# Fitting a nanobody to a bacterial ThiamineS protein

An arginine stands out at this site on a bacterial ThiamineS protein: a long, positively charged side chain on a strand, next to an otherwise rather greasy surface. The binder facing it was a nanobody of 124 residues, altered step by step. Nothing here was measured in the lab; all structures and binding effects are computational predictions.

Target sequence: MDVLIPTPLHSYTGSPRVQAHGETLSGLLDDLDRQFPGIRFRIVDEQNRMRPNMRCFVNNAAVFDLGLPLKESDEVVIVQALSGG

Starting nanobody: QVQLVESGGGLVQAGDSLTLSCAASGRGVSEFQFGWFRQHPGKEREFVASIAFKNGRMYYADSVKGRFTISRDDVKNMVYLQMNSLKPEDTAVYYCAALGLFEEGDGLYFDEYWGQGTQVTVSS

The two are predicted to dock like this:
Amino acid sequence: MDVLIPTPLHSYTGSPRVQAHGETLSGLLDDLDRQFPGIRFRIVDEQNRMRPNMRCFVNNAAVFDLGLPLKESDEVVIVQALSGG
Amino acid sequence: QVQLVESGGGLVQAGDSLTLSCAASGRGVSEFQFGWFRQHPGKEREFVASIAFKNGRMYYADSVKGRFTISRDDVKNMVYLQMNSLKPEDTAVYYCAALGLFEEGDGLYFDEYWGQGTQVTVSS
């Protein structure tokens, strides 16, 4: 599935869009980390909580449950906080 | 800038129902996804429920599925949490939240607003 990567993490991916796979959001983040070591820790902490400056949207809905089931047709967007707001 | 005000909290008995309300106002408030979060004493804030703006999809934490219902009234800019079959473990401060996804330059960002919270206490 397509994953949109926020600008601060382009140092890991080299691209704003990457392909990743997972049966859940947590599995998707594990696949991203396999491809781009260290990227998962920038998005979630050791307790699998979203970092305060990061959110994940699946099909335009913010998702806080990393166990959310995913389909290959889903669009995943990882975003950073809007500065100054 | 979005402002959120929660109301409807209180002290109830186990098994009771309670409806929380969140009044939303501000620029672009109709474009935001809304959610309810709660914070138990001494713990971090946890997700309860959310409702997406565009597709109306509702998401619930497993601990409240089948008991809680989120809804929104876009004309009045109100978000509701209907809480049924309340348990003592539902005791928490409940927060309304609004999340927006925005383009700026060549990137996507989010912005996030929180209410001050409303206390719900469920006695056994």
């Amino acid at each position: 599935m397509d994953v949109l990567i926020p600008t601060p993490l382009h140092s890991y991916t080299g691209s704003p869009r990457v392909q990743a796979h997972g049966e859940t959001l947590s599995g998707l983040l594990d696949d991203l980390d396999r491809q781009f070591p260290g990227i998962r820790f920038r998005i979630v902490d050791e307790q699998n909580r979203m970092r305060p400056n990061m959110r994940c949207f699946v099909n335009n809905a913010a998702v806080f449950d990393l166990g959310l089931p995913l389909k290959e047709s889903d669009e995943v967007v990882i975003v950073q906080a809007l500065s100054g707001g | 800038q979005v402002q959120l005000v929660e109301s409807g909290g209180g002290l109830v008995q186990a098994g009771d129902s309670l409806t929380l309300s969140c009044a939303a106002s501000g620029r672009g408030v109709s474009e935001f996804q809304f959610g309810w979060f709660r914070q138990h004493p001494g713990k971090e804030r946890e997700f309860v429920a959310s409702i997406a703006f565009k597709n109306g999809r509702m998401y619930y934490a497993d601990s409240v599925k089948g008991r809680f219902t989120i809804s929104r009234d876009d004309v009045k800019n109100m978000v509701y949490l209907q809480m049924n079959s309340l348990k003592p473990e539902d005791t928490a401060v409940y927060y309304c939240a609004a999340l927006g996804l925005f383009e700026e330059g060549d990137g996507l960002y989010f912005d996030e607003y929180w209410g001050q919270g409303t206390q719900v206490t469920v006695s056994s």

Residues are numbered sequentially along each chain, without an antibody numbering scheme.

In the starting model, the binder's CDR3 loop lay across target Arg55, Phe57 and Val79 to Leu82. Its CDR1 and CDR2 met the target loop around Ala61, while framework residues touched target Phe64 and Arg49. Each step began from the best design so far and was compared with it. Replacements always refer to the binder.

## Step 1: Positions 50, 110 and 111

When p.Ser50Asn, p.Phe110Ile and p.Asp111Glu were applied, predicted binding stayed about the same, and the starting design remained in place.

Binder Phe110 had reached target Asn53 to Arg55, Phe57 and Val79 to Ala81, with backbone hydrogen bonds to target Gln80 and Leu82. Isoleucine covered less and lost those bonds. Binder Asn50 gained a hydrogen bond to the backbone of target Ala62, perhaps compensating, while binder Glu111 made no steady contact.

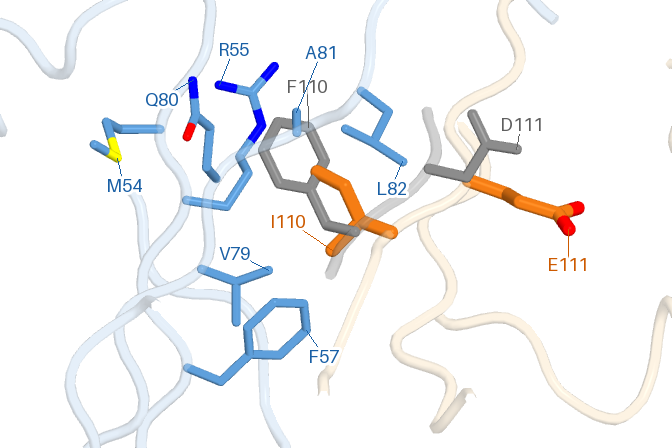
Close-up of p.Phe110Ile and p.Asp111Glu by target Arg55, Phe57 and Val79 to Leu82, with old side chains gray, new ones orange and target residues blue. In every panel, a dashed line is a polar contact in that particular model; the text counts only contacts that most of the models share.

## Step 2: Position 107

With p.Gly107Glu installed, the nanobody was predicted to be a better binder, and it became the best design so far.

Glycine had made no lasting contact, whereas glutamate reached target Thr7 and formed a hydrogen bond. A carboxylate is a natural partner for a threonine hydroxyl, which plausibly explains the gain, even though the salt bridge from binder Glu44 to target Arg49 disappeared.

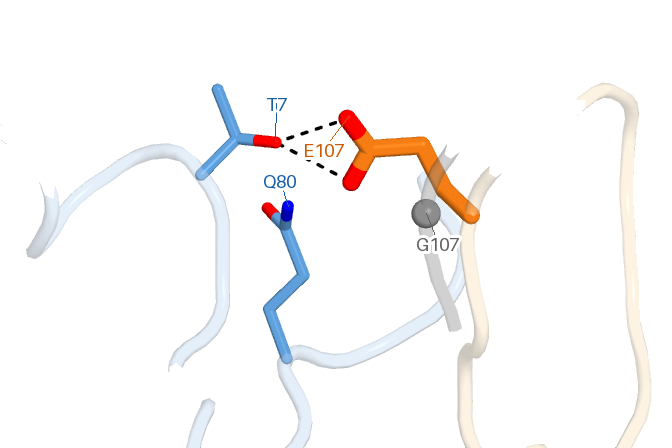
Close-up of p.Gly107Glu with target Thr7 and Gln80.

## Step 3: Positions 31, 99 and 100

Once the binder took on p.Glu31Leu, p.Leu99Ile and p.Gly100Arg, its modelled engagement was enhanced, and all three were carried forward.

The contacts hardly explain why. Binder Ile99 lay against target Arg55, Phe57, Ala62 and Phe64, just as leucine had. Position 31 stayed clear of the target, and position 100 still only grazed target Phe57. Binder Glu44 regained its salt bridge, while binder Phe110 lost its backbone bond to target Leu82.

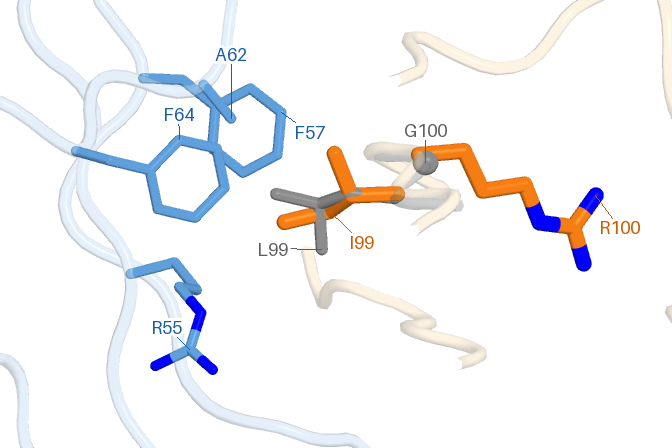
Close-up of p.Leu99Ile and p.Gly100Arg with target Arg55, Phe57, Ala62 and Phe64.

## Step 4: Positions 33, 104 and 109

Under p.Gln33Trp, p.Glu104Lys and p.Tyr109Met, predicted binding was far worse, and the set was dropped.

Binder Trp33 kept glutamine's hydrogen bond to the backbone of target Ala62 and added contact with target Phe64. Binder Met109 touched target Gln80 and Leu82 as tyrosine had, and position 104 remained peripheral. However, binder Ile99 left target Ala62, and binder Phe110 left target Phe57. The bulky tryptophan may have disturbed its neighbors, but no replacement was isolated.

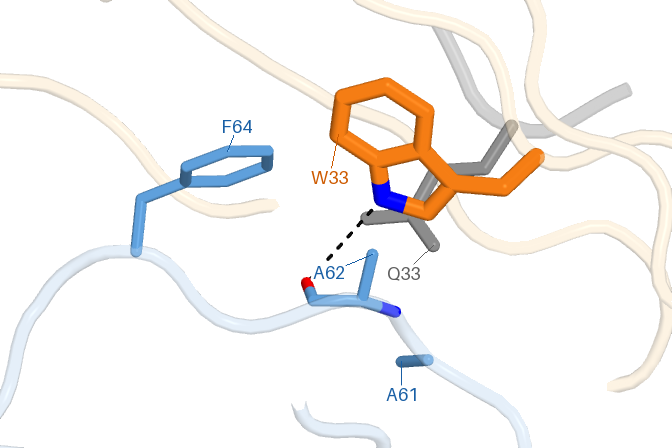
Close-up of p.Gln33Trp with target Ala61, Ala62 and Phe64.

## Step 5: Positions 110 and 112

Following p.Phe110Leu and p.Glu112Val, computed binding was greatly reduced, and neither was kept.

The complex could not be modelled reliably, so there were no new contacts to read. The pair removed both the ring lying against target Arg55 and the carboxylate that formed a salt bridge with it. Either loss could have mattered.

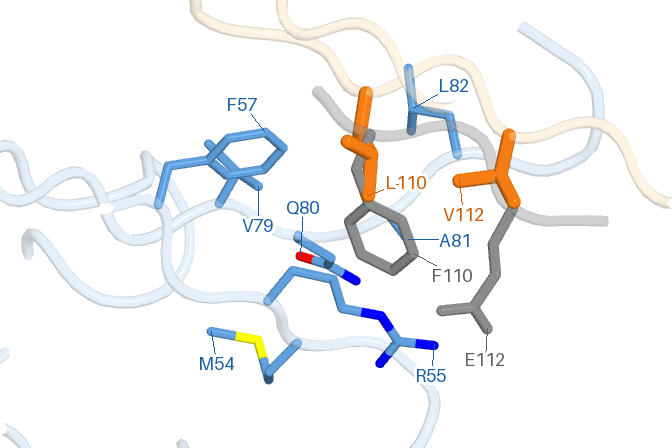
Close-up of p.Phe110Leu and p.Glu112Val with target Arg55, Phe57 and Val79 to Leu82.

## Step 6: Positions 59, 107 and 109

When p.Tyr59Phe, p.Glu107Phe and p.Tyr109Ser were applied, predicted binding changed little, so the best design so far stood.

Binder Ser109 only brushed the stretch where tyrosine had rested on target Gln80 and Leu82. Binder Phe107 traded the hydrogen bond with target Thr7 for contact with target Leu82, and binder Phe59 added target Val63 to its neighbors. The new nonpolar contacts may have offset the losses.

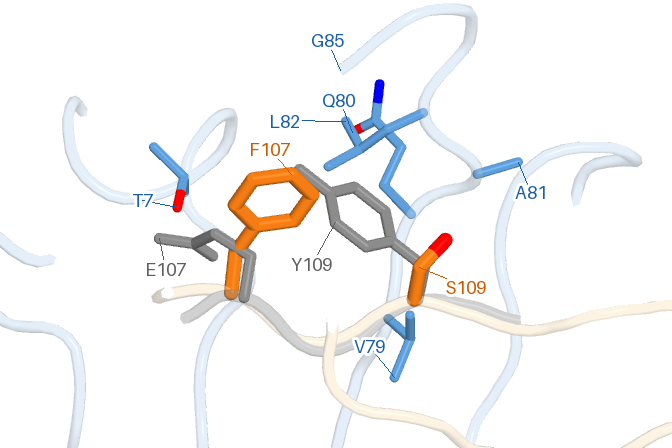
Close-up of p.Tyr109Ser and p.Glu107Phe with target Thr7 and Val79 to Leu82.

## Step 7: Position 109

With p.Tyr109Ser installed alone, the nanobody was a poorer binder in the prediction, and the replacement was discarded.

Serine still reached target Leu82 but lost target Gln80. Next door, binder Phe110 lost target Met54 and its backbone bond to target Gln80, while binder Phe102 left target Leu82. The tyrosine ring seemed to brace this part of CDR3, suggesting that the other replacements in step 6 had masked its absence.

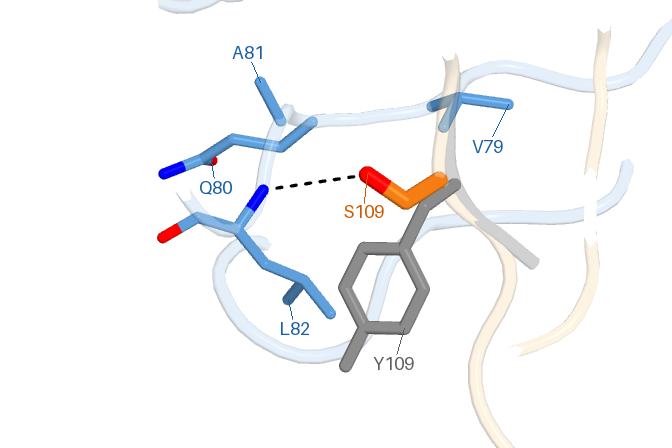
Close-up of p.Tyr109Ser with target Val79 to Leu82.

## Step 8: Position 108

After the binder took on p.Leu108Glu, its expected engagement was severely impaired, and leucine stayed.

Leucine had rested against target Leu4. Glutamate touched both target Leu4 and Val77, but these hydrocarbon side chains offer a charge nothing in return for the water it sheds. That mismatch probably contributed, and binder Leu101, Phe102 and Tyr109 each lost a contact too.

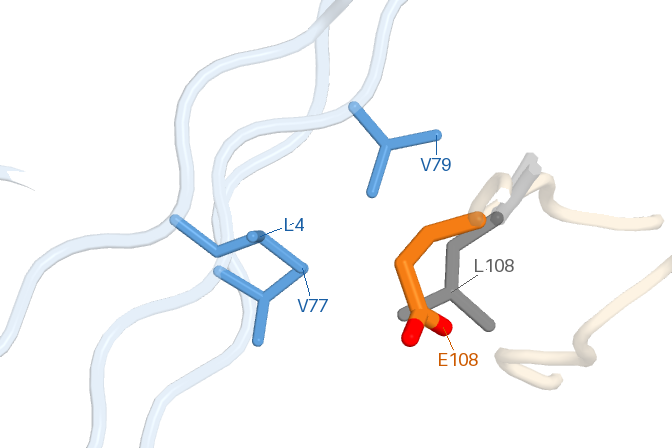
Close-up of p.Leu108Glu with target Leu4, Val77 and Val79.

## Step 9: Positions 102, 107 and 108

Under p.Phe102Arg, p.Glu107Leu and p.Leu108Pro, modelled binding was essentially unaffected, and none was adopted.

Binder Arg102 gave up phenylalanine's contact with target Leu82, and binder Leu107 could not hydrogen bond to target Thr7. Binder Pro108, though, settled against target Leu4, Val77 and Val79. Its nonpolar ring suits that patch and may have balanced the losses.

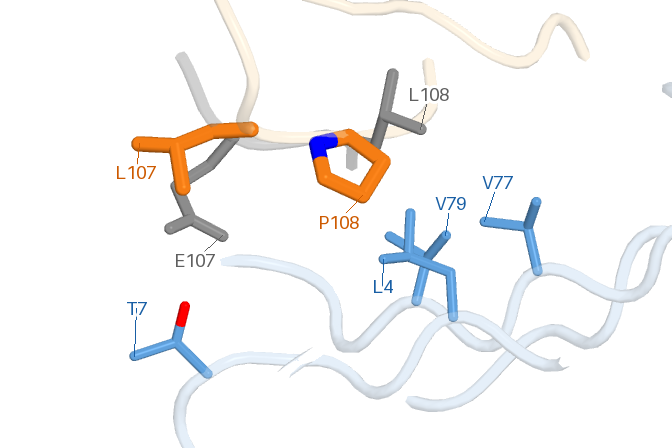
Close-up of p.Leu108Pro and p.Glu107Leu with target Leu4, Thr7, Val77 and Val79.

## Step 10: Position 110

Following p.Phe110Leu on its own, predicted binding fell sharply, so phenylalanine was retained.

Leucine held target Arg55, Phe57 and Ala81 but lost target Asn53, Met54, Val79 and Gln80, including the backbone bond. The broad, flat ring apparently filled this spot better. Size may not be the whole story, because isoleucine had been tolerated in step 1, where it kept target Val79 and came with other replacements.

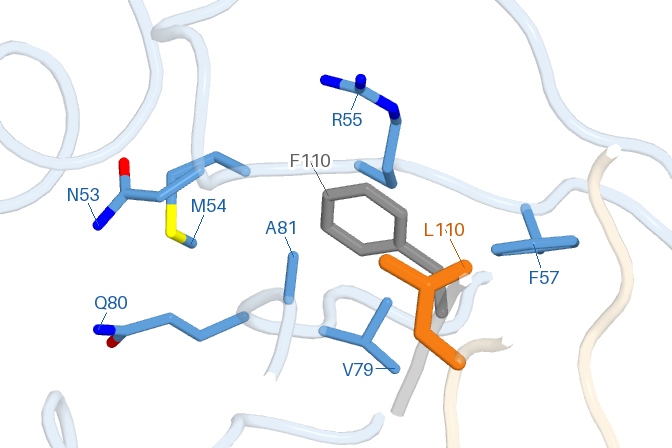
Close-up of p.Phe110Leu with target Asn53 to Arg55, Phe57 and Val79 to Ala81.

## Step 11: Positions 101, 109 and 110

When p.Leu101Asp, p.Tyr109Phe and p.Phe110Tyr were applied, predicted binding weakened greatly, and the trio was rejected.

No trustworthy arrangement of the complex emerged. Binder Leu101 had lain against target Phe57 and Val79, an unwelcoming place for a charged aspartate. That is one possible cause, but it cannot be separated from the hydroxyl removed at 109 or the one added at 110.

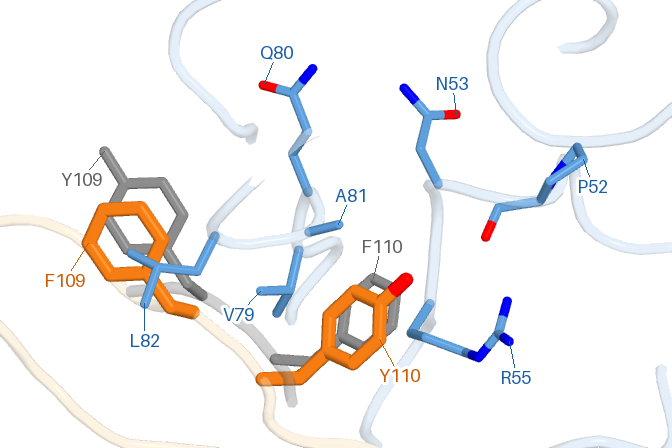
Close-up of p.Phe110Tyr and p.Tyr109Phe with target Pro52, Asn53, Arg55 and Val79 to Leu82.

## Step 12: Position 33

With p.Gln33Leu installed, the nanobody was computed to be a much poorer binder, and glutamine stayed.

Leucine still touched target Ala61 and Ala62, but it has no polar group to reproduce glutamine's hydrogen bond to the target Ala62 backbone. Binder Ile99 also lost target Arg55. Despite its alanines, this target loop appeared to want a partner for its exposed backbone.

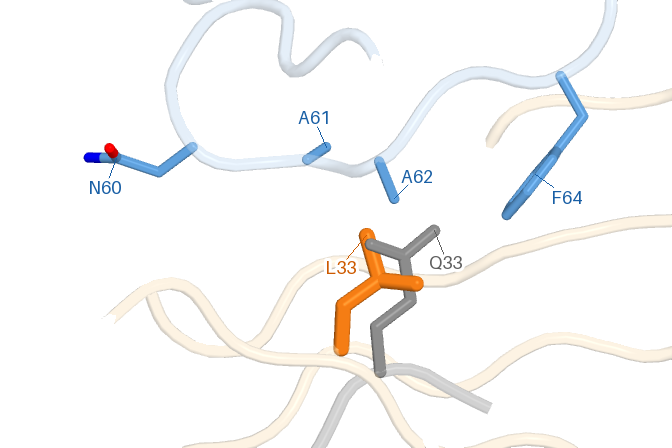
Close-up of p.Gln33Leu with target Asn60 to Ala62 and Phe64.

## Step 13: Positions 55 and 102

Once the binder took on p.Asn55Gly and p.Phe102Leu, its predicted engagement improved, making this the best design so far.

Binder position 55 had no steady contact before or after, and binder Leu102 met target Leu82 as phenylalanine had. The gains lay elsewhere: binder Gln33 bonded to the backbone of target Asn60, binder Ser50 reached target Phe64, and binder Tyr109 reached target Ala81. The loops may have settled more comfortably, though neither replacement can claim the credit.

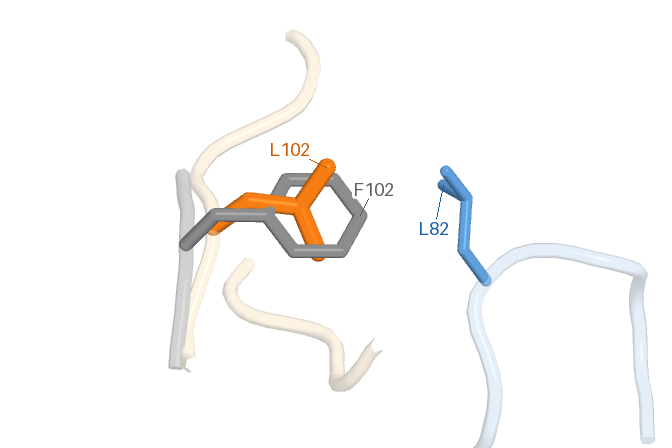
Close-up of p.Phe102Leu with target Leu82.

## Step 14: Positions 108 and 109

Under p.Leu108Pro and p.Tyr109Ser, computed binding was much worse, and both were set aside.

Binder Pro108 sat closer to target Leu4, Val77 and Val79 than leucine had. Binder Ser109, however, abandoned target Gln80 to Leu82 and merely skimmed target Val79. The new contacts of binder Gln33 and Ser50 vanished as well. Step 7 makes serine the likelier cause.

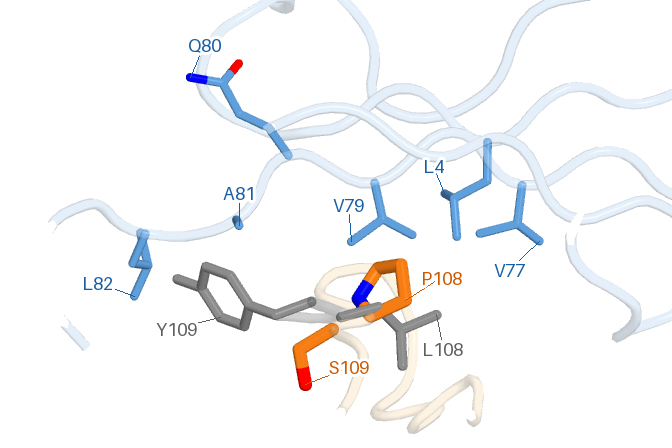
Close-up of p.Leu108Pro and p.Tyr109Ser with target Leu4, Val77 and Val79 to Leu82.

## Step 15: Positions 99 and 110

Following p.Ile99Val and p.Phe110Tyr, expected binding dropped steeply, and the pair was not kept.

Binder Tyr110 preserved phenylalanine's contacts and added a hydrogen bond to the backbone of target Pro52. The shorter binder Val99 kept target Phe64 but lost target Arg55, Phe57 and Ala62. A gap at 99 could explain the result, although burying the new hydroxyl may have carried its own cost.

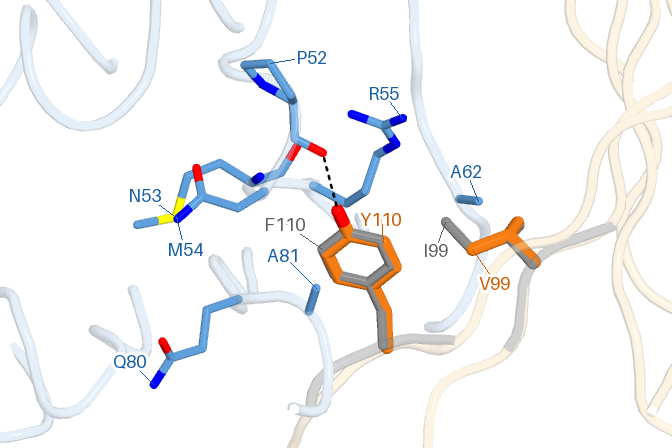
Close-up of p.Phe110Tyr and p.Ile99Val with target Pro52 to Arg55, Ala62, Gln80 and Ala81.

## Step 16: Positions 99, 103 and 109

When p.Ile99Leu, p.Glu103Arg and p.Tyr109Ser were applied, modelled binding weakened markedly, leaving the best design so far unchanged.

Where glutamate had made no steady contact, binder Arg103 formed a hydrogen bond with target Asn60 and a salt bridge with target Glu75. But binder Leu99 lost target Arg55 and Phe57, and binder Ser109 lost target Gln80 to Leu82. The added polar links evidently could not make up for the lost packing.

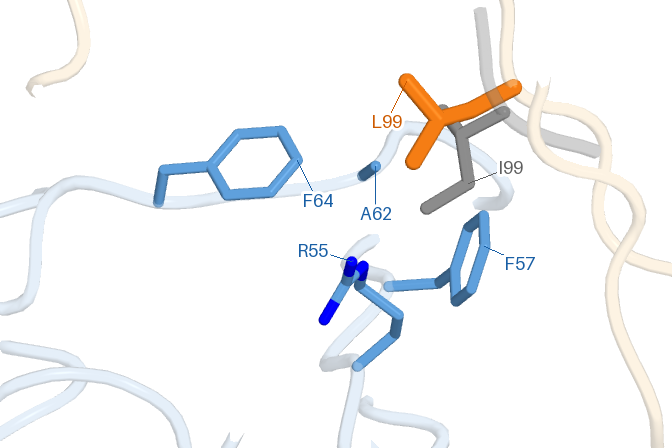
Close-up of p.Ile99Leu with target Arg55, Phe57, Ala62 and Phe64.

## Step 17: Positions 33, 109 and 110

With p.Gln33Met, p.Tyr109Phe and p.Phe110Val installed, the prediction was for a far weaker binder, and none was carried forward.

Binder Met33 lacked glutamine's hydrogen bonds to the backbone of target Asn60 and Ala62. Binder Phe109 retained only target Leu82, and binder Val110 lost target Asn53, Met54 and the backbone pairing with target Gln80 and Leu82. All three positions gave something up, so the blame cannot be apportioned.

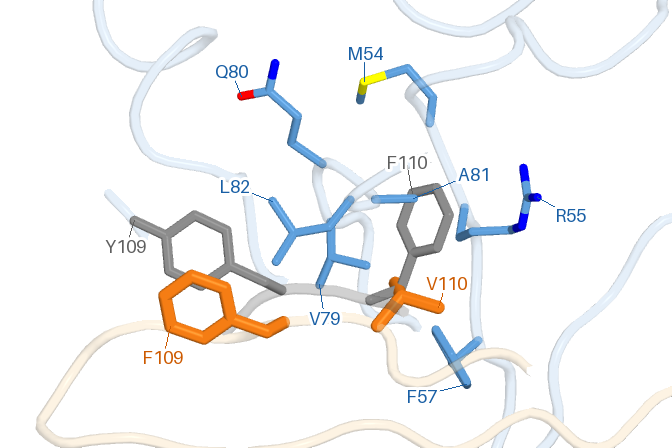
Close-up of p.Phe110Val and p.Tyr109Phe with target Arg55, Phe57 and Val79 to Leu82.

## Step 18: Positions 57, 101 and 108

After the binder took on p.Arg57Tyr, p.Leu101Tyr and p.Leu108Met, its predicted engagement was badly impaired, and the set was discarded.

Binder positions 57 and 108 touched the target only lightly before and after. Binder Tyr101 kept target Phe57 and bonded to target Asn60, but left target Val79. Compact leucine may fit there better, though such modest contact changes do not fully explain the drop.

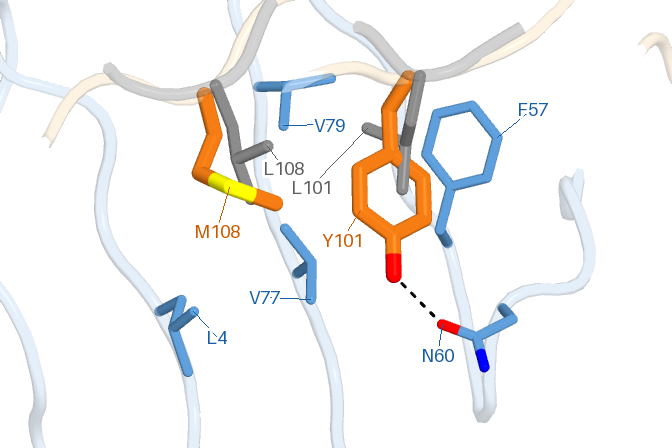
Close-up of p.Leu101Tyr and p.Leu108Met with target Leu4, Phe57, Asn60, Val77 and Val79.

## Step 19: Position 109

Under p.Tyr109Ser alone, now in the design from step 13, predicted binding was far worse, and tyrosine stayed.

Serine kept target Leu82 but lost target Gln80 and Ala81. Binder Phe110 lost target Met54 and its backbone bonds to target Gln80 and Leu82. As in step 7, removing the ring seemed to loosen its neighbor too.

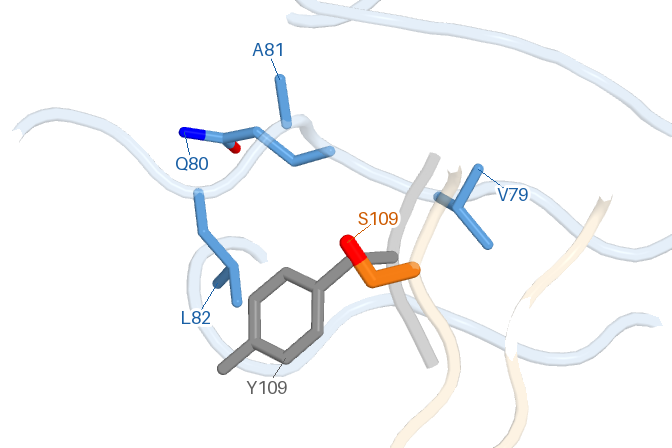
Close-up of p.Tyr109Ser with target Val79 to Leu82.

## What this target wants from a binder

The best design overall came from step 13 and carried p.Glu31Leu, p.Asn55Gly, p.Leu99Ile, p.Gly100Arg, p.Phe102Leu and p.Gly107Glu. It was predicted to bind far better than the start, with a confidently modelled interface.

Final nanobody: QVQLVESGGGLVQAGDSLTLSCAASGRGVSLFQFGWFRQHPGKEREFVASIAFKGGRMYYADSVKGRFTISRDDVKNMVYLQMNSLKPEDTAVYYCAAIRLLEEGDELYFDEYWGQGTQVTVSS

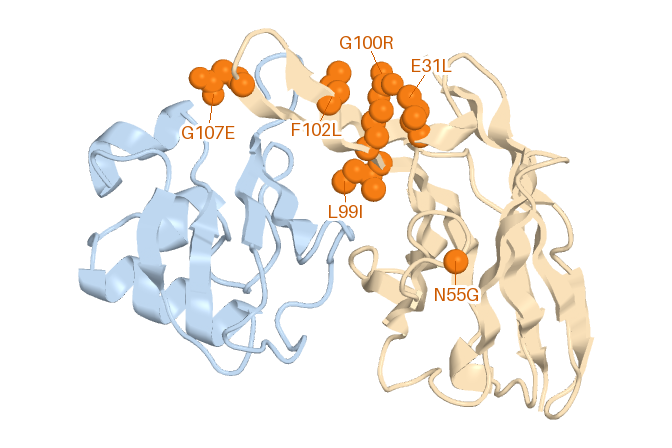
The whole final complex, with the target pale blue, the binder pale orange and side chains that differ from the start as orange spheres.

The predictions favor an aromatic pair at the heart of CDR3. Binder Phe110 spanned target Arg55, Phe57 and Val79 while pairing its backbone with target Gln80 and Leu82, and binder Tyr109 covered target Gln80 to Leu82. Around them, the favored side chains were nonpolar: isoleucine at 99, leucine at 101 and 102, and an uncharged residue at 108. Framework Phe37 and Phe47 met target Phe64, but were never varied.

The predictions also favor polar groups with a definite partner: binder Gln33 for the backbone of target Asn60 and Ala62, and binder Glu107 for target Thr7. Binder Glu112 and Glu44 formed salt bridges with target Arg55 and Arg49, although neither was tested alone.

The clearest things to avoid, each predicted to weaken binding by itself, were leucine at 33 or 110, serine at 109 and glutamate at 108. Extra hydrogen bonds did not rescue designs that had also given up packing on target Phe57 or Val79.